A tryptophan on a surface loop, with a helix running close by, marks the site we are looking at on a bacterial MPN domain-containing protein. Our binder is a nanobody, numbered sequentially along its chain. Nothing here has been assayed: every structure and every effect on binding is a model's prediction.

Here is the target: MSAILHLPLPVLDALRAVAHAGYPHETCGLLIGQREEPQYCRVHSMHPARNLNRERARDRYELDPADYLAAEQAARDAGLDVVGVWHTHPDHPAVPSETDRAAAWEGWSYLILSVNRDGVAAVKSWRLSGDVFEEEELES

And here is the starting nanobody: QVQLVESGGGLVQAEGSLRLSCLVSGDDFSKSIAGWYRQAPGKQREFVARISAYGITAYADSVRGRFTISKDNSKKTLYLQMGSLQPEDTAVYYCRLGLYYAYWGQGTQVTVSS

Here is the predicted structure of the unmutated complex.
């Protein structure tokens, strides 16, 4: 049974807009929500973050720790949690790299948006379980 | 510029306890997610525990209830209190700091004899 990430349409629409506006640069941020069961996570909002990596490496981002802290504070104030990370793959598929896998934290959702000059081409979510990324089902 | 130094490992009998420490040099400690990993001979490095910047913890199923992760921001030190140790806990334990581009310690050996 695959895990489910519930991603409301308003949040998805906001993510698509940020991803397109950021092209061709990699953008990233946090997902704020509630993990209701090991196999079900409900996203409430997204929190953009500065990507400190100025290189155009397609499988690399460096999320600013200050933005992580701000996202944690926002989640805490709302009675929620940081449940994952989102980031974009300019001109590449929404599939995690080996670097993404090695950097992932157990139990978090990793939402990847494939983006090109025309907009977002694909959105997929992944979860690290036992050192292996497995795709999550997106529900809206 | 950021360095992580683990200590507190050693040889302990089954059902015993150890406390691991990880001293962090640098200013990012309080704003970072941190955690412990371990690697037994012939196995891949595995997640043990994490603590968020605001202190929210998570544990691998194999250690939940027996290990406690904590931190002291003023001392820039991450801790792992390990109780009810079993031979299966024998490994090199590493601390990790950072959300994506992580810093790693050199590791400290924990050996649990039966």
């Amino acid at each position: 049974m695959s895990a489910i990430l519930h991603l409301p349409l308003p949040v998805l629409d906001a993510l698509r807009a940020v991803a397109h506006a950021g092209y061709p640069h990699e953008t990233c941020g946090l997902l704020i929500g509630q993990r209701e069961e090991p196999q079900y996570c409900r996203v409430h909002s997204m929190h953009p973050a500065r990507n400190l990596n100025r290189e155009r490496a397609r499988d690399r981002y460096e999320l600013d720790p200050a933005d992580y802290l701000a996202a944690e504070q926002a989640a805490r104030d709302a009675g929620l949690d940081v449940v994952g990370v989102w980031h974009t793959h300019p001109d590449h598929p929404a599939v995690p790299s080996e670097t993404d896998r090695a950097a992932a934290w157990e139990g978090w959702s990793y939402l990847i948006l494939s983006v090109n000059r025309d907009g977002v081409a694909a959105v997929k979510s992944w979860r690290l379980s036992g050192d292996v990324f497995e795709e999550e089902e997106l529900e809206s | 510029q950021v360095q992580l130094v683990e200590s507190g490992g050693g040889l302990v009998q089954a059902e015993g306890s150890l406390r691991l420490s990880c001293l962090v040099s640098g200013d990012d400690f309080s704003k970072s997610i941190a955690g412990w990993y371990r690697q037994a001979p012939g196995k891949q490095r595995e997640f043990v525990a994490r603590i968020s910047a605001y202190g929210i913890t998570a544990y691998a199923d194999s250690v939940r209830g027996r290990f406690t992760i904590s931190k002291d921001n003023s001392k820039k030190t991450l801790y792992l209190q390990m109780g009810s140790l079993q031979p299966e806990d024998t490994a090199v334990y590493y601390c990790r700091l950072g959300l994506y581009y992580a810093y790693w310690g050199q590791g400290t050996q924990v050996t649990v004899s039966s």

That tryptophan is the target's W105, surrounded by the binder's I33, Y37, R50 and R96. CDR2 meets the target helix carrying Y68, L69 and E72, while CDR3 reaches from the target's W108 across to Y61.

We begin with I56L+G98D, which is predicted to perform far worse than the starting design. Position 56, in CDR2, only grazes the target either way. The CDR3 aspartate hydrogen-bonds to the target's W105, but neighbouring L99 loses its own bond to W105 and its packing on L63 and W108. That may be the cost.

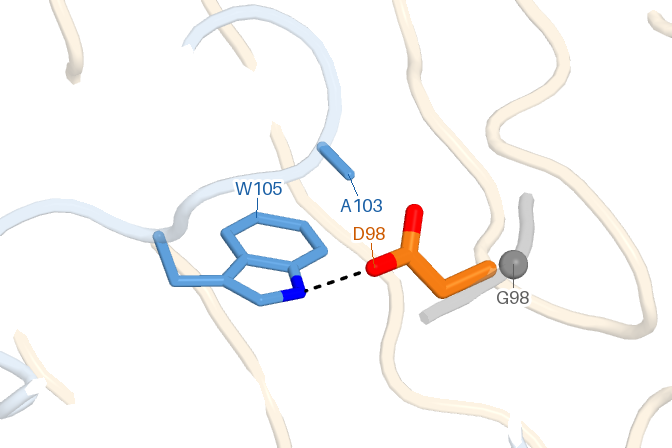
G98D beside the target's A103 and W105, with the old side chain gray, the new one orange and target residues blue. Here and below, any dashes link polar atoms that lie close in one sampled model; the discussion ignores those that don't recur across predictions.

Here's the takeaway for S52T: predicted binding holds steady. In CDR2, threonine keeps serine's hydrogen bond to the target's E72 and adds some packing, to no evident benefit. We keep serine.

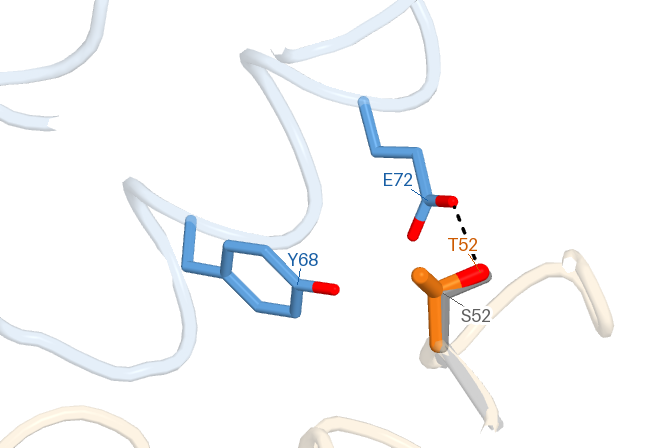
S52T with the target's Y68 and E72.

Next comes S32G+R96S, and this mutant is expected to bind far more weakly. The model cannot place it reliably, so we have no new contacts to read. S32 in CDR1 only brushed the target's Y68, whereas R96 in CDR3 lay against W105 and bonded to the A103 backbone. Serine is probably too short for that job.

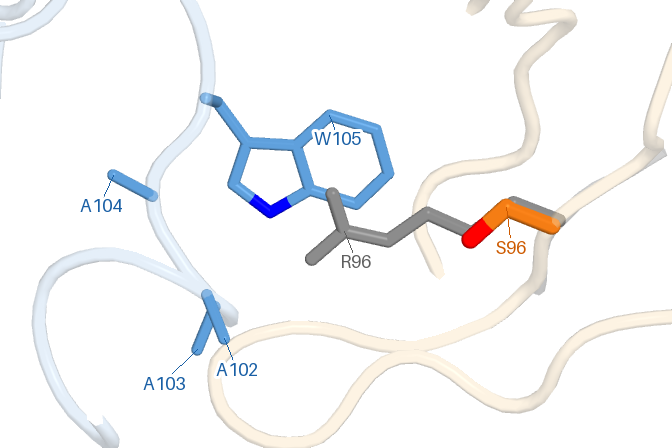
R96S with the target's A102 through W105.

With G35K+Y100K, the binder should badly underperform the starting design, and again its position is uncertain. One lysine replaces a CDR1 glycine close to the target's W105, where room may be scarce. The other removes a CDR3 ring resting on the target's R60 and Y61. Either could be responsible.

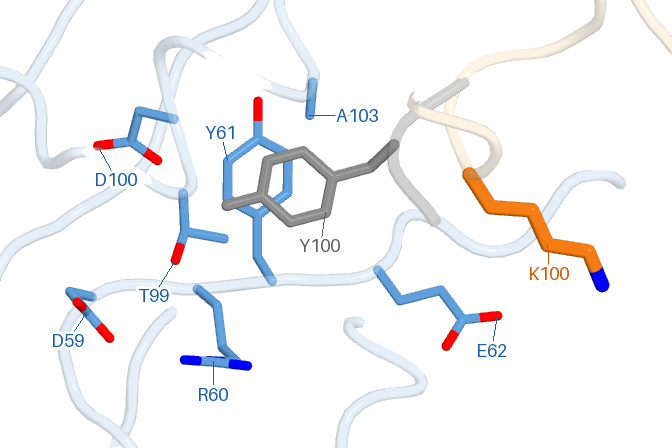
Y100K with the target's R60, Y61, D100 and A103.

The predicted effect of L99I+Y101R is positive. In CDR3, isoleucine keeps leucine's contacts with the target's L63, Y68 and W108 and adds P65, which the binder's D28 and K31 now touch too. Arginine largely gives up the tyrosine's contacts with the target's R60 and E62. Fuller nonpolar packing may explain the gain, though we cannot separate the edits. Both go forward in the best design so far.

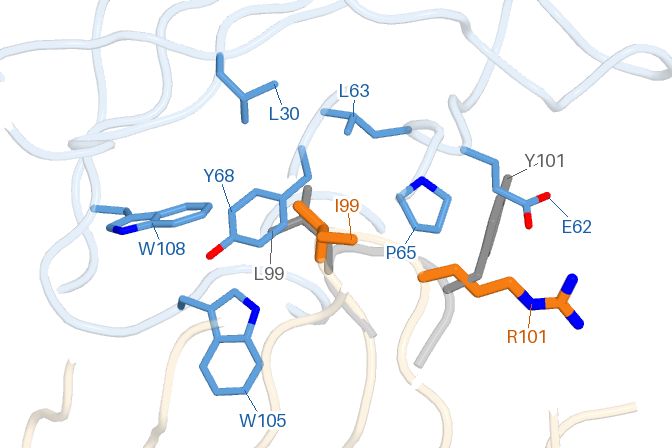
L99I+Y101R with the target's E62, L63, P65, Y68 and W108.

Against the target, the I33F+Y54E form is predicted to perform far worse than the best design so far. Phenylalanine in CDR1 meets the same target rings as isoleucine: Y68, W105 and W108. Glutamate in CDR2 forms a salt bridge with R76, but drops tyrosine's contacts with Q73 and puts a negative charge beside E72. Crowding or charge could be the trouble.

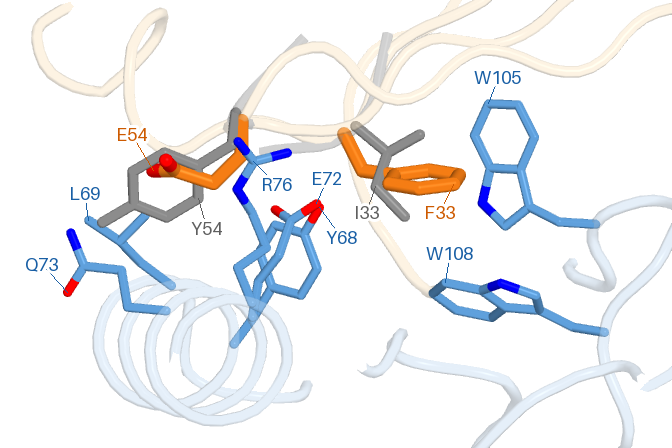
I33F+Y54E with the target's Y68, E72, R76 and W105.

For Y54D+I56K, the takeaway is that predicted binding deteriorates sharply. Aspartate pairs with the target's R76, and lysine with its D81. But position 54 loses L69 and Q73 and sits close to the like-charged E72, whose bond to the binder's A53 disappears. Two salt bridges apparently cannot compensate.

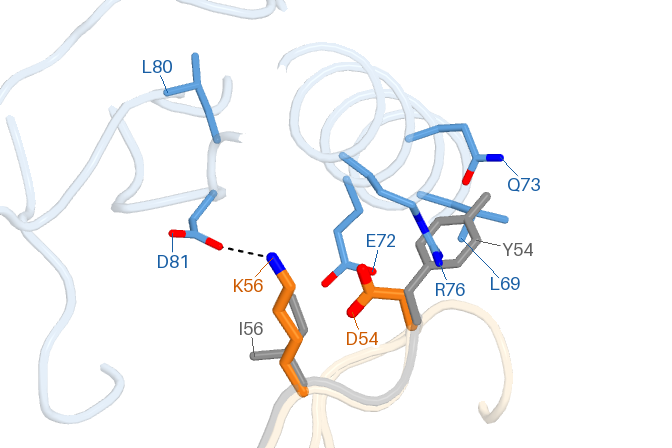
Y54D+I56K with the target's E72, R76 and D81.

Now take I33W+I99F, which is computed to bind far more weakly than the best design so far. Tryptophan adds a hydrogen bond to the target's Y68, and phenylalanine reaches its V85. Meanwhile the binder's positions 28, 31 and 99 all lose P65, suggesting that the larger rings shift the loops.

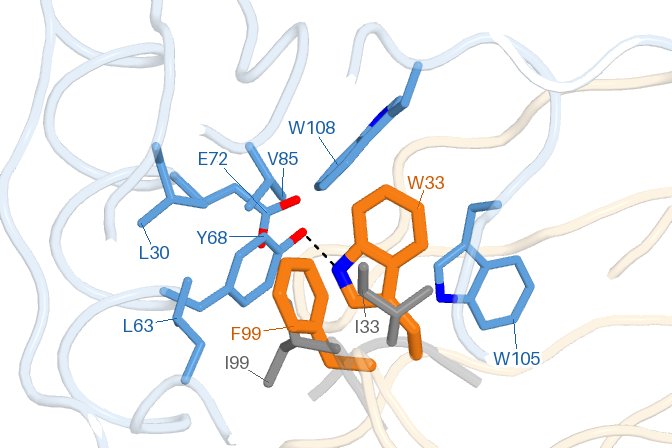
I33W+I99F with the target's Y68, V85, W105 and W108.

As long as Y54F+R96Y is included, we expect the binder to underperform the best design so far. Phenylalanine keeps the helix packing but loses the hydrogen bond to the target's Q73. Tyrosine at 96 still lies on W105, without arginine's bond to the A103 backbone. Either loss might matter.

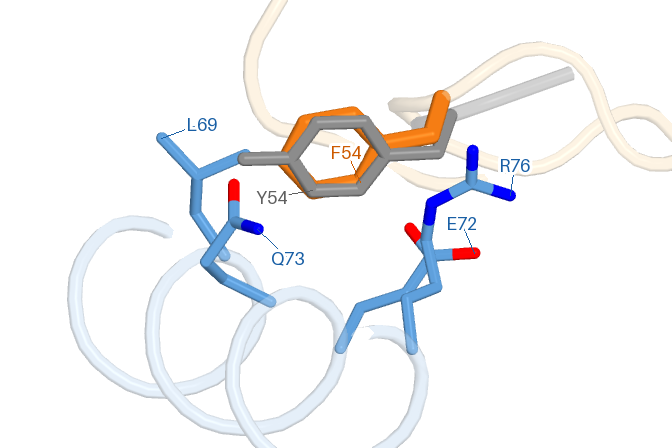
Y54F with the target's L69, E72, Q73 and R76.

The effect of I99V+Y100H is predicted to be neutral. Valine lets go of the target's L63 and P65 but holds Y68 and W108. Histidine exchanges tyrosine's bond to the target's D100 for one to Y61. Smaller residues seem tolerated here, but neither is carried forward.

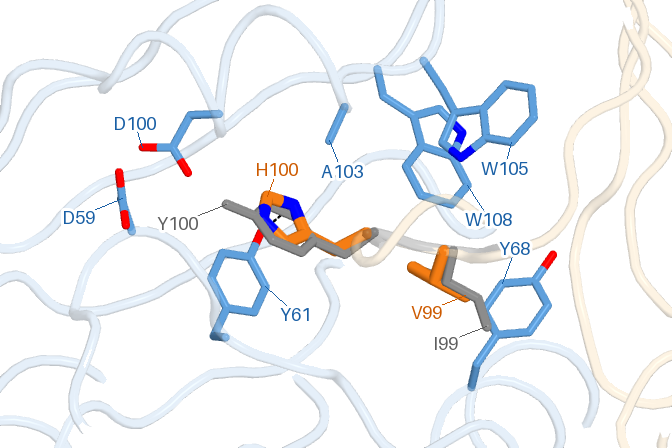
I99V+Y100H with the target's Y61, Y68, D100 and W108.

The S32L form is modelled to perform on a par with the best design so far. Where serine skimmed the target's Y68, leucine rests on P65, while the binder's F47 loses W105. These changes may cancel, and serine stays.

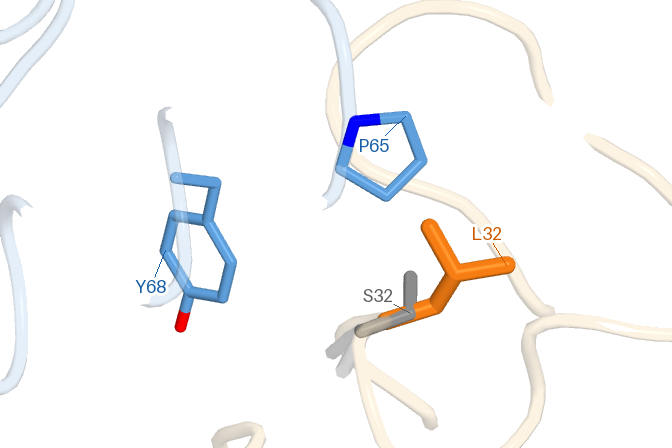
S32L with the target's P65 and Y68.

Here's what we get from Y54L: predicted binding improves. Leucine keeps tyrosine's packing on the target's L69, E72, Q73 and R76, and the backbone bond to E72. The hydrogen bond to Q73 goes, so it is evidently dispensable. The contacts don't explain the gain, though a compact nonpolar side chain may fit the helix better. This becomes the best design so far.

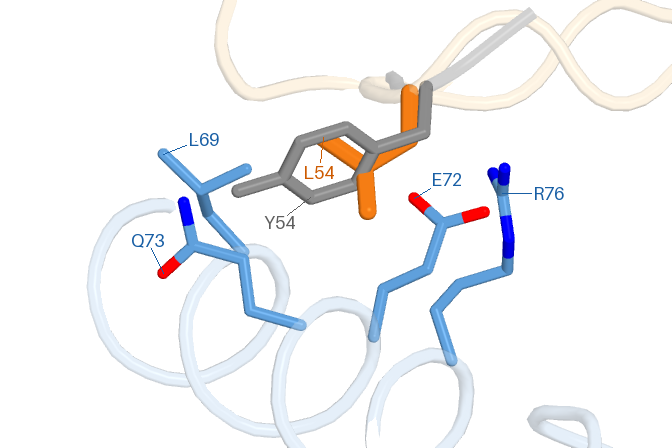
Y54L with the target's L69, E72, Q73 and R76.

Moving to D28H+I99N, we have a mutant predicted to bind more weakly. Histidine in CDR1 touches the target's P65 as aspartate did. Asparagine keeps only Y68, losing L63, P65, W108 and the backbone bond to W105. A polar amide probably suits this greasy patch poorly.

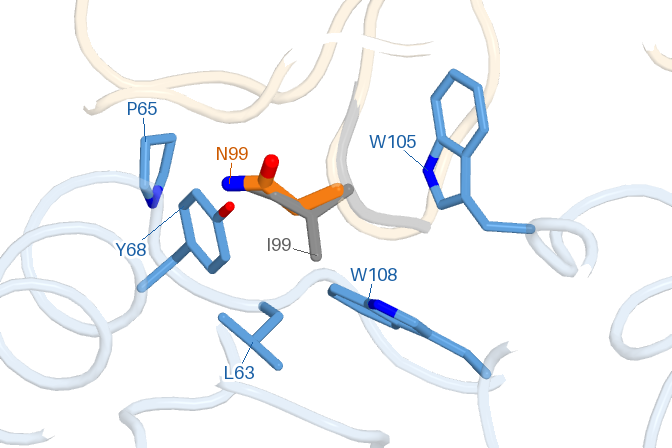
I99N with the target's L63, P65, Y68, W105 and W108.

With I33P+Y100S, the binder is expected to outbind the best design so far. Proline keeps the target's Y68 and W105 but releases W108. Serine gives up tyrosine's contacts with the target's T99, D100 and A103, and hydrogen-bonds to the backbone of Y61 and L63. The backbone bond to W105 now comes from the binder's G98 rather than I99. Serine's bonds or proline's rigidity could be helping, and we keep both edits.

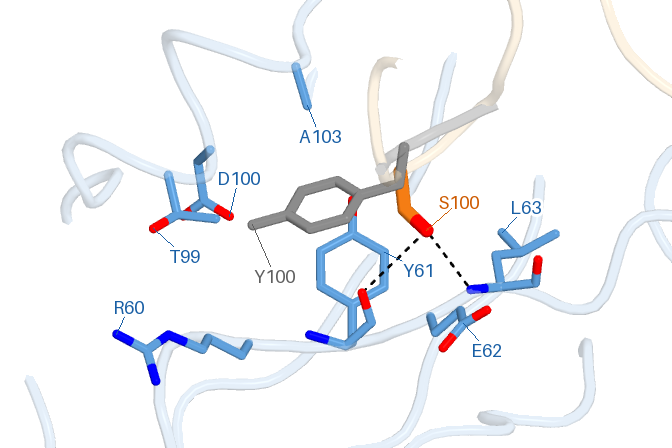
Y100S with the target's Y61, L63, D100 and A103.

The computed effect of S52Y+G98V is strongly negative. Tyrosine reaches the target's W108 but loses serine's hydrogen bond to E72. Valine packs on W105 but loses glycine's backbone bond to it. Both positions may simply need to stay small.

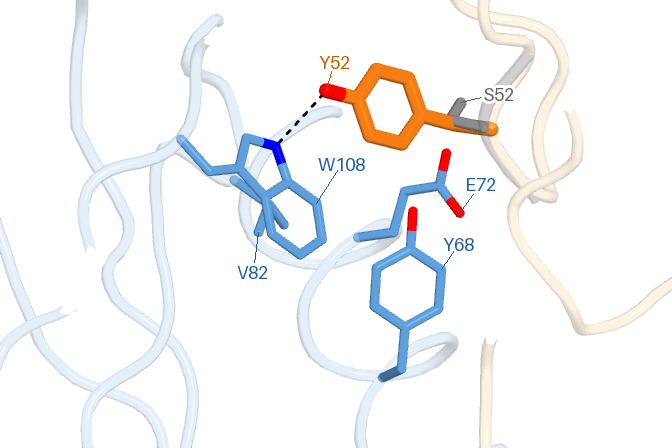
S52Y with the target's Y68, E72 and W108.

Against the target, the D28N form is predicted to match the best design so far. Asparagine sits on the target's P65 just as aspartate does, so the charge seems unimportant. We keep aspartate.

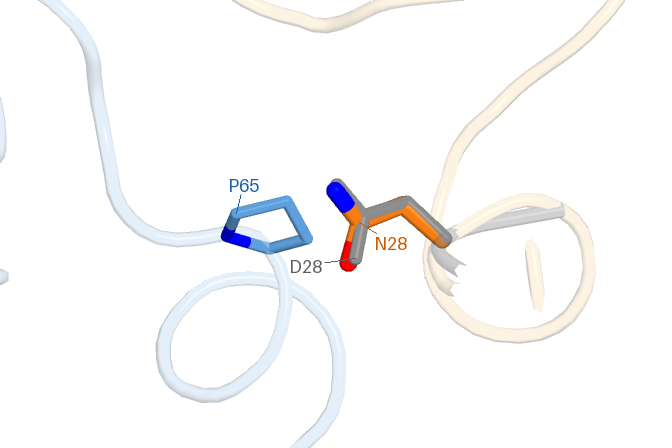
D28N with the target's P65.

The best design overall therefore carries I33P+Y54L+L99I+Y100S+Y101R. It is predicted to bind far better than the starting design, with a confidently modelled interface.

Here is its sequence: QVQLVESGGGLVQAEGSLRLSCLVSGDDFSKSPAGWYRQAPGKQREFVARISALGITAYADSVRGRFTISKDNSKKTLYLQMGSLQPEDTAVYYCRLGISRAYWGQGTQVTVSS

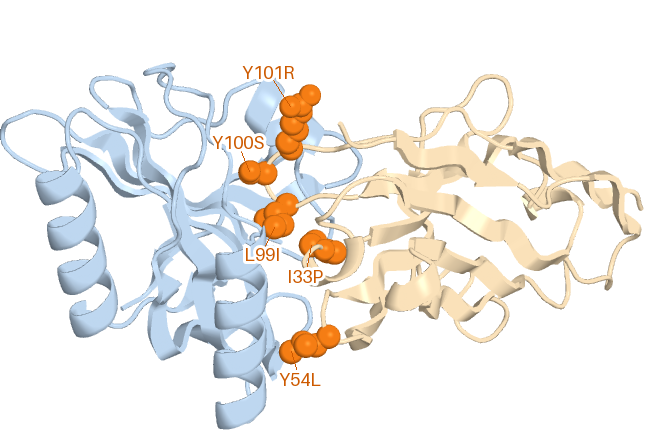
The final complex, with the target pale blue, the binder pale orange and the side chains that differ from the start as orange spheres.

So what does this target want? The predictions favor enclosing its W105 with the binder's P33, Y37, F47, R50 and R96, with both arginines also bonding to that loop's backbone and glycine kept at 98. They favor a branched nonpolar residue at 99 against the target's Y68 and W108. Along the target's helix, they favor leucine at 54 and a small hydroxyl at 52 for E72. Serine at 100, bonding to the backbone of the target's Y61 and L63, is favored in company with proline at 33.

The predictions disfavor large rings at 33, 52 and 99, a polar residue at 99, acids at 54, lysine at 35 or 100, and replacing R96 or G98, though all those warnings come from paired edits. Throughout, a snug fit is predicted to count for more than added bulk or extra salt bridges.